# Editing a minibinder against FhuR

The target was FhuR from Hyphomicrobiales, possibly a single domain of the protein.

Target sequence: MHDLYGEGLLNALFAGLFDIGRPDGQRRRAPLSRRKLRLVTDYIDAHCLGKIRLADLAGLTGLSETATSHAFKAATGVPPHRWQMQARVRKIQAMMAHEQASLGDIAEATGFFDQAHLTRVFKSIVGLTPGAWMAAHRRQ

Starting minibinder sequence: MSEEERRRAEEERRALEKLAKLYERFRRGELSAKEARRELKKILEEHPQGGPAFDYFAIAFVEELQ

Folding the sequences together gives this model.
Amino acid sequence: MHDLYGEGLLNALFAGLFDIGRPDGQRRRAPLSRRKLRLVTDYIDAHCLGKIRLADLAGLTGLSETATSHAFKAATGVPPHRWQMQARVRKIQAMMAHEQASLGDIAEATGFFDQAHLTRVFKSIVGLTPGAWMAAHRRQ
Amino acid sequence: MSEEERRRAEEERRALEKLAKLYERFRRGELSAKEARRELKKILEEHPQGGPAFDYFAIAFVEELQ
């Protein structure tokens, strides 16, 4: 029973960041225009290393928080928090390609607990470790 | 859902419960930032697969520990 209580607190925390796991098949979804989608993705990309509130994205779209999350997923295939994590990984890739920073320094700069944490998340999204990715892309 | 997907989802749920309990203790003032960081490291090491929700919450928690 403590698991349900703990999960309830976790769900409340995630609802404050993004609308994850919330079913809403009853609401009519307004598709995002190309312009609004670009505004949201540009905002997430620009702020990917910090906290992003769903309310801020809703301000850009003119929709409710729930409708914004659903419309974003319909347009991109992923919820906003997954887009943010992918944007964070793209930042890591750029830093590895253009900077002499260690993976430990990159992890700190991009909000990960340490290099091991960064490596695991990078691999889960990219399919390769950072080292393997660098080896594959340096030969291009 | 494959058996591997079900197993990973269950592991993530257990890891998230540990993170949520640690976060509650930190917010209640039961742990210093240094102590919370040490406990967070243990959770990350115990759950090396993590998961999308787990890792997002872990990053948000790291930011609060700075």

All structures and outcomes described here were predicted by computer, and none has been tested experimentally.

## Step 1: L40K and F54H

In the starting design, L40 on the binder's second helix rested against target F113, while F54 on its third helix only grazed target R120. With lysine and histidine in their places, the variant was predicted to bind far worse, and the starting sequence remained the working design.

The variant could not be placed reliably on the target. Putting a charge where leucine had met an aromatic ring was a plausible cause, but the loss of F54 may also have mattered.

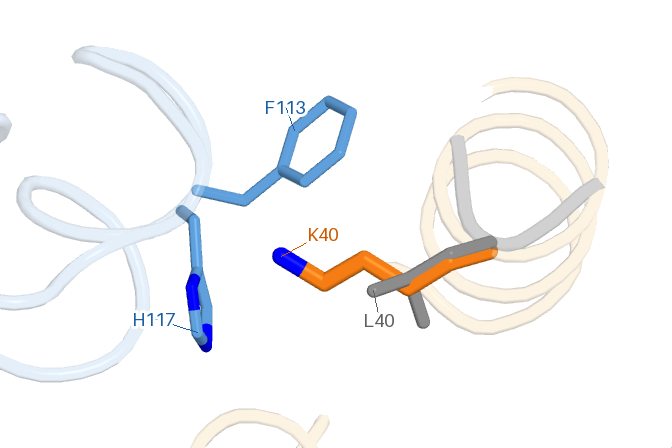
Binder edit L40K, overlaid on the earlier design's pose, with the old side chain in gray, the new one in orange, and target F113 and H117 in blue. Only one of the repeated predictions is pictured each time, with dashes for its possible hydrogen bonds; the text follows the consensus of the predictions, so the two can differ.

## Step 2: H47Q and Y56T

Binder loop residue H47, which lightly touched target R120, became glutamine. Y56 on the third helix, which lay against target H81 and Q84 and hydrogen-bonded to Q84, became threonine. The modelled interaction got weaker, and neither edit was kept.

Q47 brushed R120 much as histidine had, whereas T56 reached H81 but no longer Q84. This suggested that threonine was too short to stand in for tyrosine, although the edits were not tested separately.

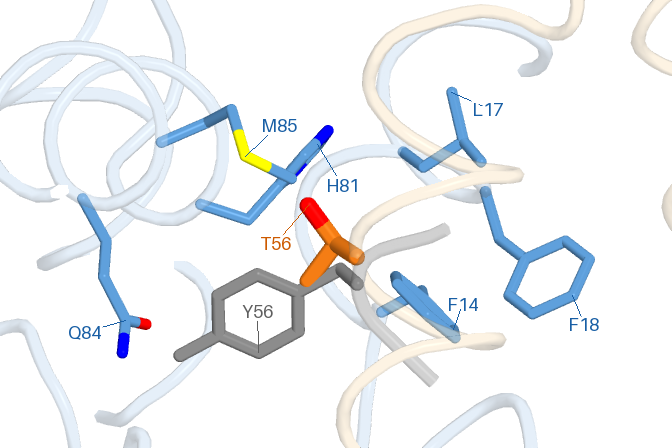
Binder edit Y56T, shown with target residues including H81, Q84 and M85.

## Step 3: L40V

Binder L40, in contact with target F113, was next shortened to valine. The variant came out behind in the prediction, so leucine stayed.

V40 still touched F113. Valine is nonpolar like leucine, but has less reach and is less comfortable in a helix, so it may have supported the ring less well.

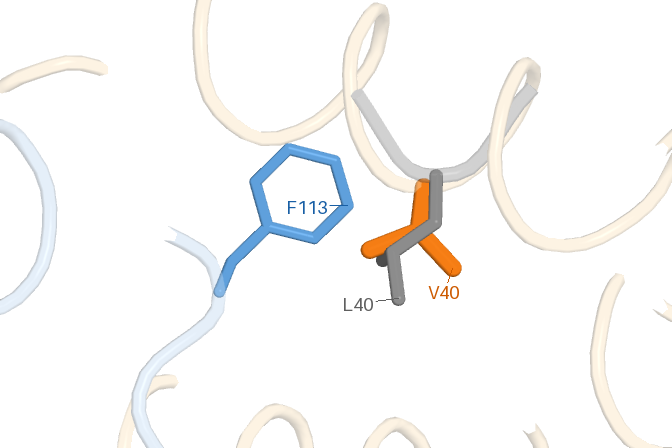
Binder edit L40V beside target F113.

## Step 4: E64R

E64, near the end of the binder's third helix, made marginal contact with target K51. Replacing it with arginine gave a design that was predicted to bind better, and E64R entered the working design.

R64 lay close to K51, a pairing of positive charges that would ordinarily be unfavorable. The local contacts did not explain the gain.

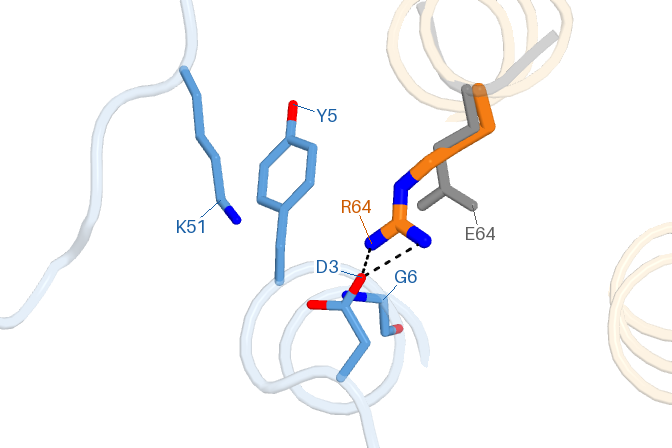
Binder edit E64R with target D3, Y5, G6 and K51.

## Step 5: R37Y

Tyrosine replaced R37 on the binder's second helix, where arginine both leaned on target F113 and hydrogen-bonded to its backbone. The result was far inferior by the score and was discarded.

No dependable arrangement of the complex emerged. Tyrosine can pack with phenylalanine, but its rigid ring probably could not reproduce the way a long, flexible arginine delivered a hydrogen bond to the backbone.

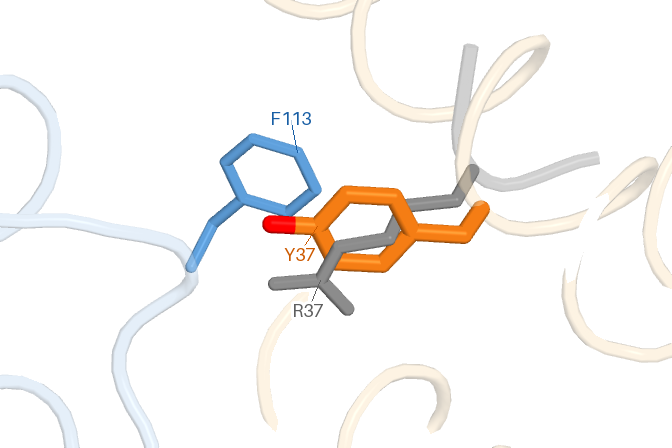
Binder edit R37Y next to target F113.

## Step 6: P52Q and D55T

These edits fell early in the binder's third helix. P52 sat against target R82, while D55 hydrogen-bonded to target H117, formed a salt bridge with R120 and touched V121. With glutamine and threonine substituted, the modelled interaction became much weaker, and the working design was left alone.

The variant's position on the target was uncertain. Neutral threonine cannot form a salt bridge, and proline often suits the start of a helix, so either edit could have been responsible.

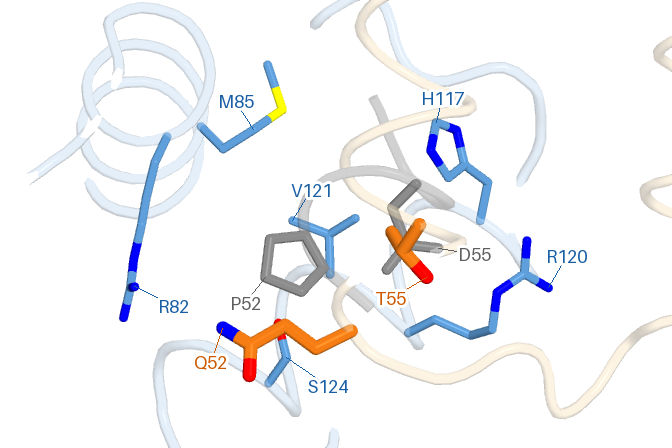
Binder edits P52Q and D55T with target residues including R82, H117, R120 and V121.

## Step 7: R13L and V62H

R13 on the binder's first helix, which had no consistent partner on the target, became leucine. V62 on the third helix, which met target F113, became histidine. The pair was predicted to bind worse and was dropped.

L13 picked up a contact with target F18, and H62 still met F113, but binder R37 lost its hydrogen bond to the F113 backbone. The larger, more polar histidine may have disturbed that site, though an effect of R13L could not be excluded.

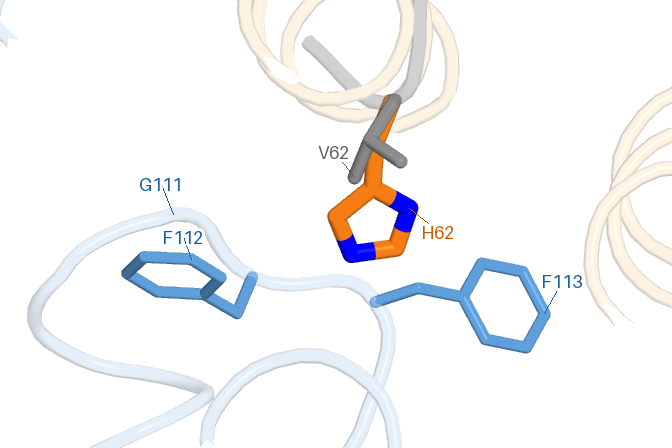
Binder edit V62H with target G111, F112 and F113.

## Step 8: F57L

F57 on the binder's third helix, nestled against target L9 and L13, was changed to leucine. The prediction came out about level, and the working design kept phenylalanine.

L57 contacted target L10 instead, and binder Y56 gained packing against target Q84. This leucine-rich patch apparently accepted a nonpolar side chain with or without a ring.

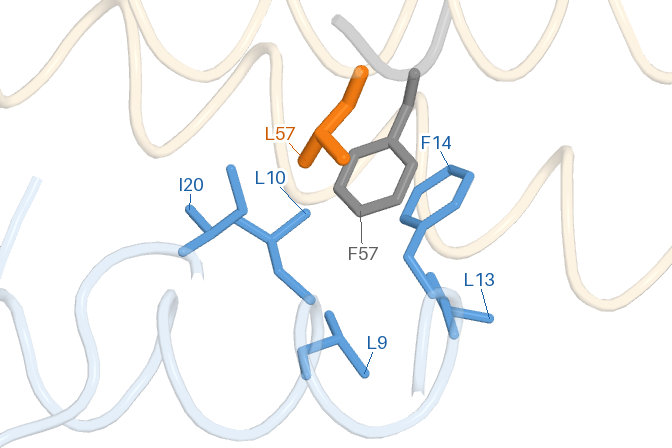
Binder edit F57L among target L9, L10, L13, F14 and I20.

## Step 9: Y23D

Y23 on the binder's first helix lay over target G6. With aspartate there, the design came out ahead in the prediction, and Y23D joined E64R in the working design.

D23 made only a glancing contact with target L10. Since no salt bridge or hydrogen bond appeared, the benefit may have come from removing the bulky tyrosine.

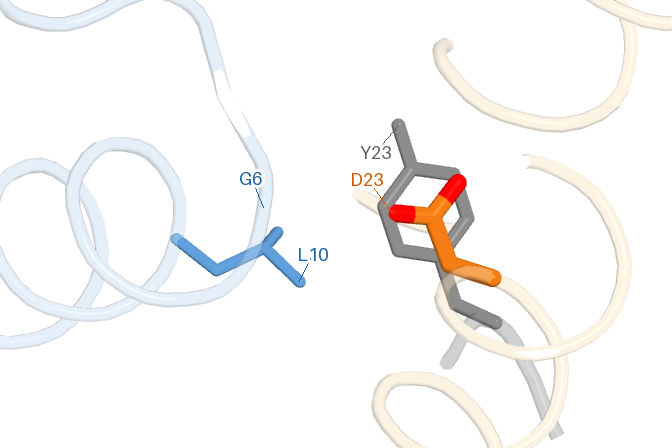
Binder edit Y23D with target G6 and L10.

## Step 10: D23R

The binder's new D23, scarcely in contact with target L10, was then changed to arginine. Predicted binding was essentially unchanged, and aspartate was retained.

R23 rested on target Y5. That opposite charges did about equally well suggested that the previous gain owed more to losing tyrosine than to adding a negative charge.

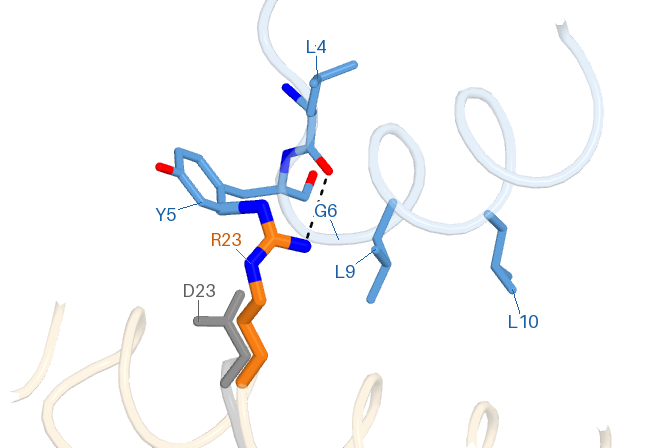
Binder edit D23R with target L4, Y5, G6, L9 and L10.

## Step 11: F57L with D23 in place

Leucine was tried again at binder position 57, where phenylalanine now contacted target L10 and L13. The variant was neither superior nor inferior by the score to any clear degree, so F57 stayed.

L57 reached target L9, L10 and L13, while binder Y56 gained a hydrogen bond to target Q84 and packing against Q84 and M85. Leucine again seemed an adequate substitute, and the added contacts brought no evident advantage.

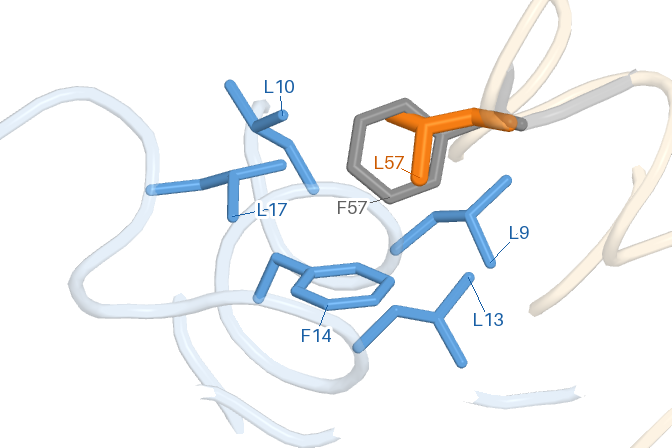
Binder edit F57L with target L9, L10, L13, F14 and L17.

## Step 12: F57I and I59L

Binder F57, against target L10 and L13, became isoleucine. I59 on the same helix, seated among target M85, R88, G111 and F112, became leucine. The variant fell far behind in the prediction and was set aside.

There was no trustworthy model of its interface. Both edits preserved nonpolar character, which pointed to shape: the site around I59 may have needed isoleucine's branching near the backbone, or that same branching may have fitted poorly at position 57.

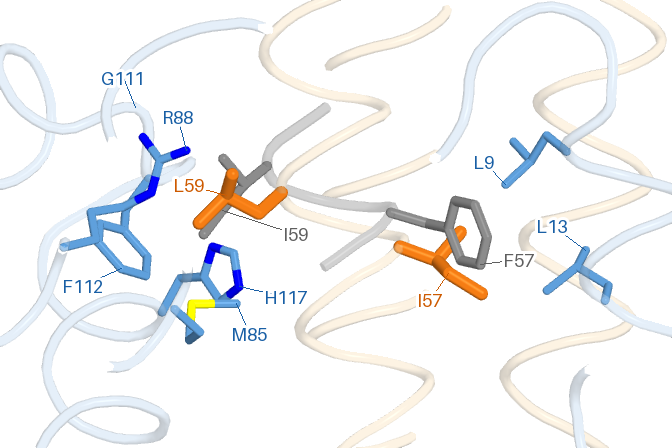
Binder edits F57I and I59L with target residues including L9, L13, M85, R88 and F112.

## Step 13: A53L

A53, early in the binder's third helix, had no persistent contact with the target. Enlarging it to leucine left the modelled interaction about as strong as before, and the edit was not adopted.

L53 reached target H81, and binder F57 gained a contact with target L4. There was evidently room for a larger side chain, but nonpolar packing alone seemed to add little.

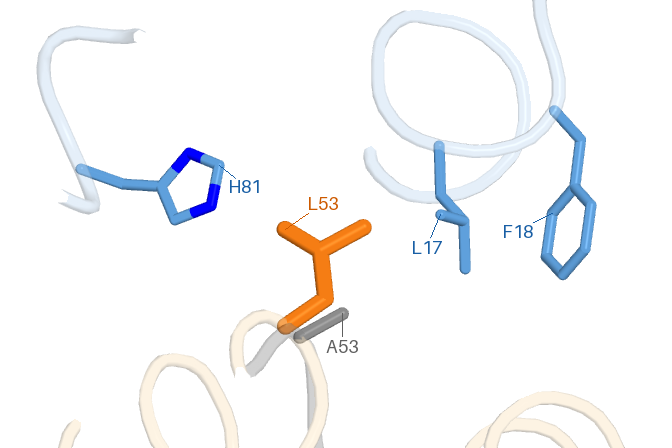
Binder edit A53L with target L17, F18 and H81.

## Step 14: D23R and A53E

Binder D23, which skimmed target L10, became arginine, while A53, still without a steady partner, became glutamate. This combination was superior by the score, and both edits passed into the working design.

R23 made no lasting contact. E53 packed against target H81, hydrogen-bonded to it and formed a salt bridge with target R82, and binder Y56 regained its hydrogen bond to target Q84. Because D23R alone had made little difference, glutamate's polar contacts were the likelier source of the gain, although A53E was never tried by itself.

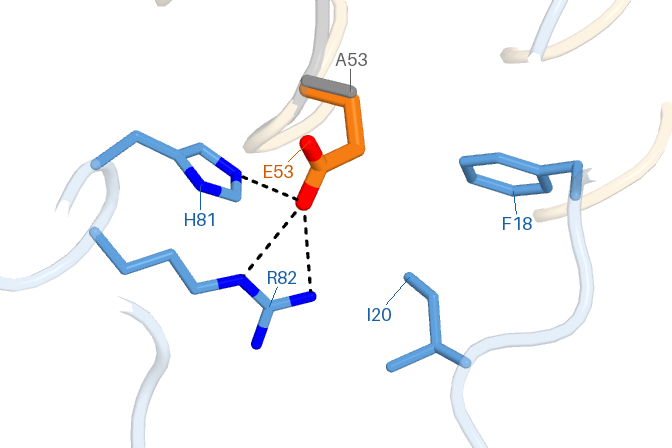
Binder edit A53E with target F18, I20, H81 and R82.

## Step 15: P48E

P48, in the loop between the binder's second and third helices, hydrogen-bonded through its backbone to target R120. The glutamate variant was predicted to bind much worse, so proline was kept.

The backbone bond survived, and binder L16 gained a contact with target F14, but binder P52 lost its packing against target R82. Glutamate formed no salt bridge with R120. Proline's rigidity may have shaped the loop and so positioned the following helix.

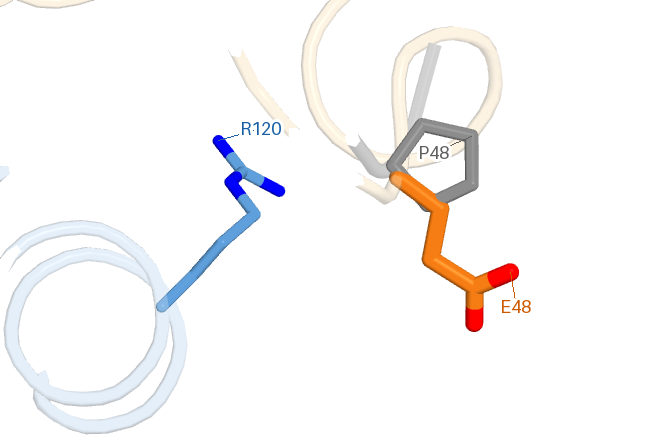
Binder edit P48E beside target R120.

## Step 16: E53F

Phenylalanine replaced binder E53, which had engaged target H81 and R82. The modelled interaction weakened greatly, and glutamate remained in the working design.

F53 lay against target G16, L17 and H81, but glutamate's hydrogen bond and salt bridge were gone, as was the bond from binder Y56 to target Q84. Together with A53L, this suggested that the site rewarded polar pairing more than nonpolar bulk.

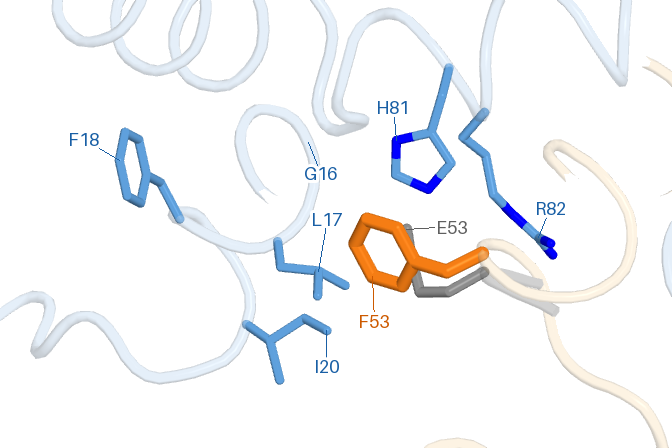
Binder edit E53F with target residues including G16, L17, H81 and R82.

## The design with Y23R, A53E and E64R

The best design was the one reached in step 14. It carried E64R, A53E and, by way of aspartate, Y23R. It was predicted to bind far better than the starting design, and its interface was modelled with confidence.

Final sequence: MSEEERRRAEEERRALEKLAKLRERFRRGELSAKEARRELKKILEEHPQGGPEFDYFAIAFVERLQ

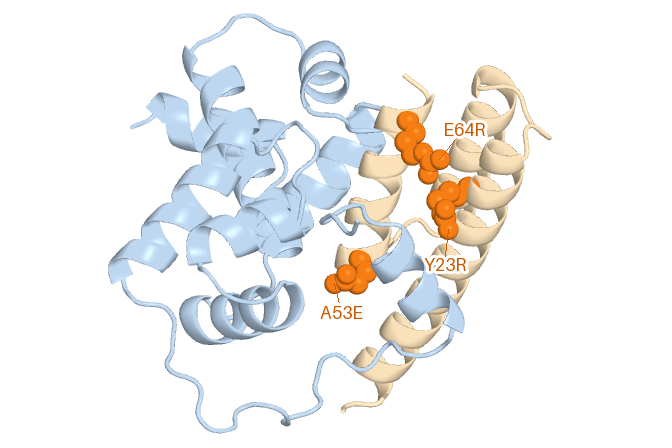
The whole final complex, with the target in pale blue, the binder in pale orange, and the side chains from Y23R, A53E and E64R as orange spheres.

## What FhuR wants from a binder

The predictions favored a binder that surrounded target F113 with R37, L40, K41, L44 and V62. Arginine at 37 added a hydrogen bond to the target's backbone, and leucine at 40 outperformed valine. In the binder's loop, proline was preferred at 48, and the backbones of P48 and Q49 engaged target R120.

The third helix carried much of the rest. Acidic side chains suited the target's histidines and arginines, with binder E53 meeting H81 and R82, and binder D55 meeting H117 and R120. Binder Y56 offered a ring for packing and a hydrogen bond to target Q84, while binder I59 supplied nonpolar bulk beside target M85 and F112. Binder position 57 accepted phenylalanine or leucine. At the margins, the predictions preferred aspartate or arginine to tyrosine at 23, and arginine to glutamate at 64, for reasons the contacts left unclear.

The predictions argued against tyrosine at 37, valine at 40, glutamate at 48 and phenylalanine at 53. L40K, P52Q, D55T, Y56T, F57I, I59L and V62H also warranted caution, although each was seen only alongside another edit.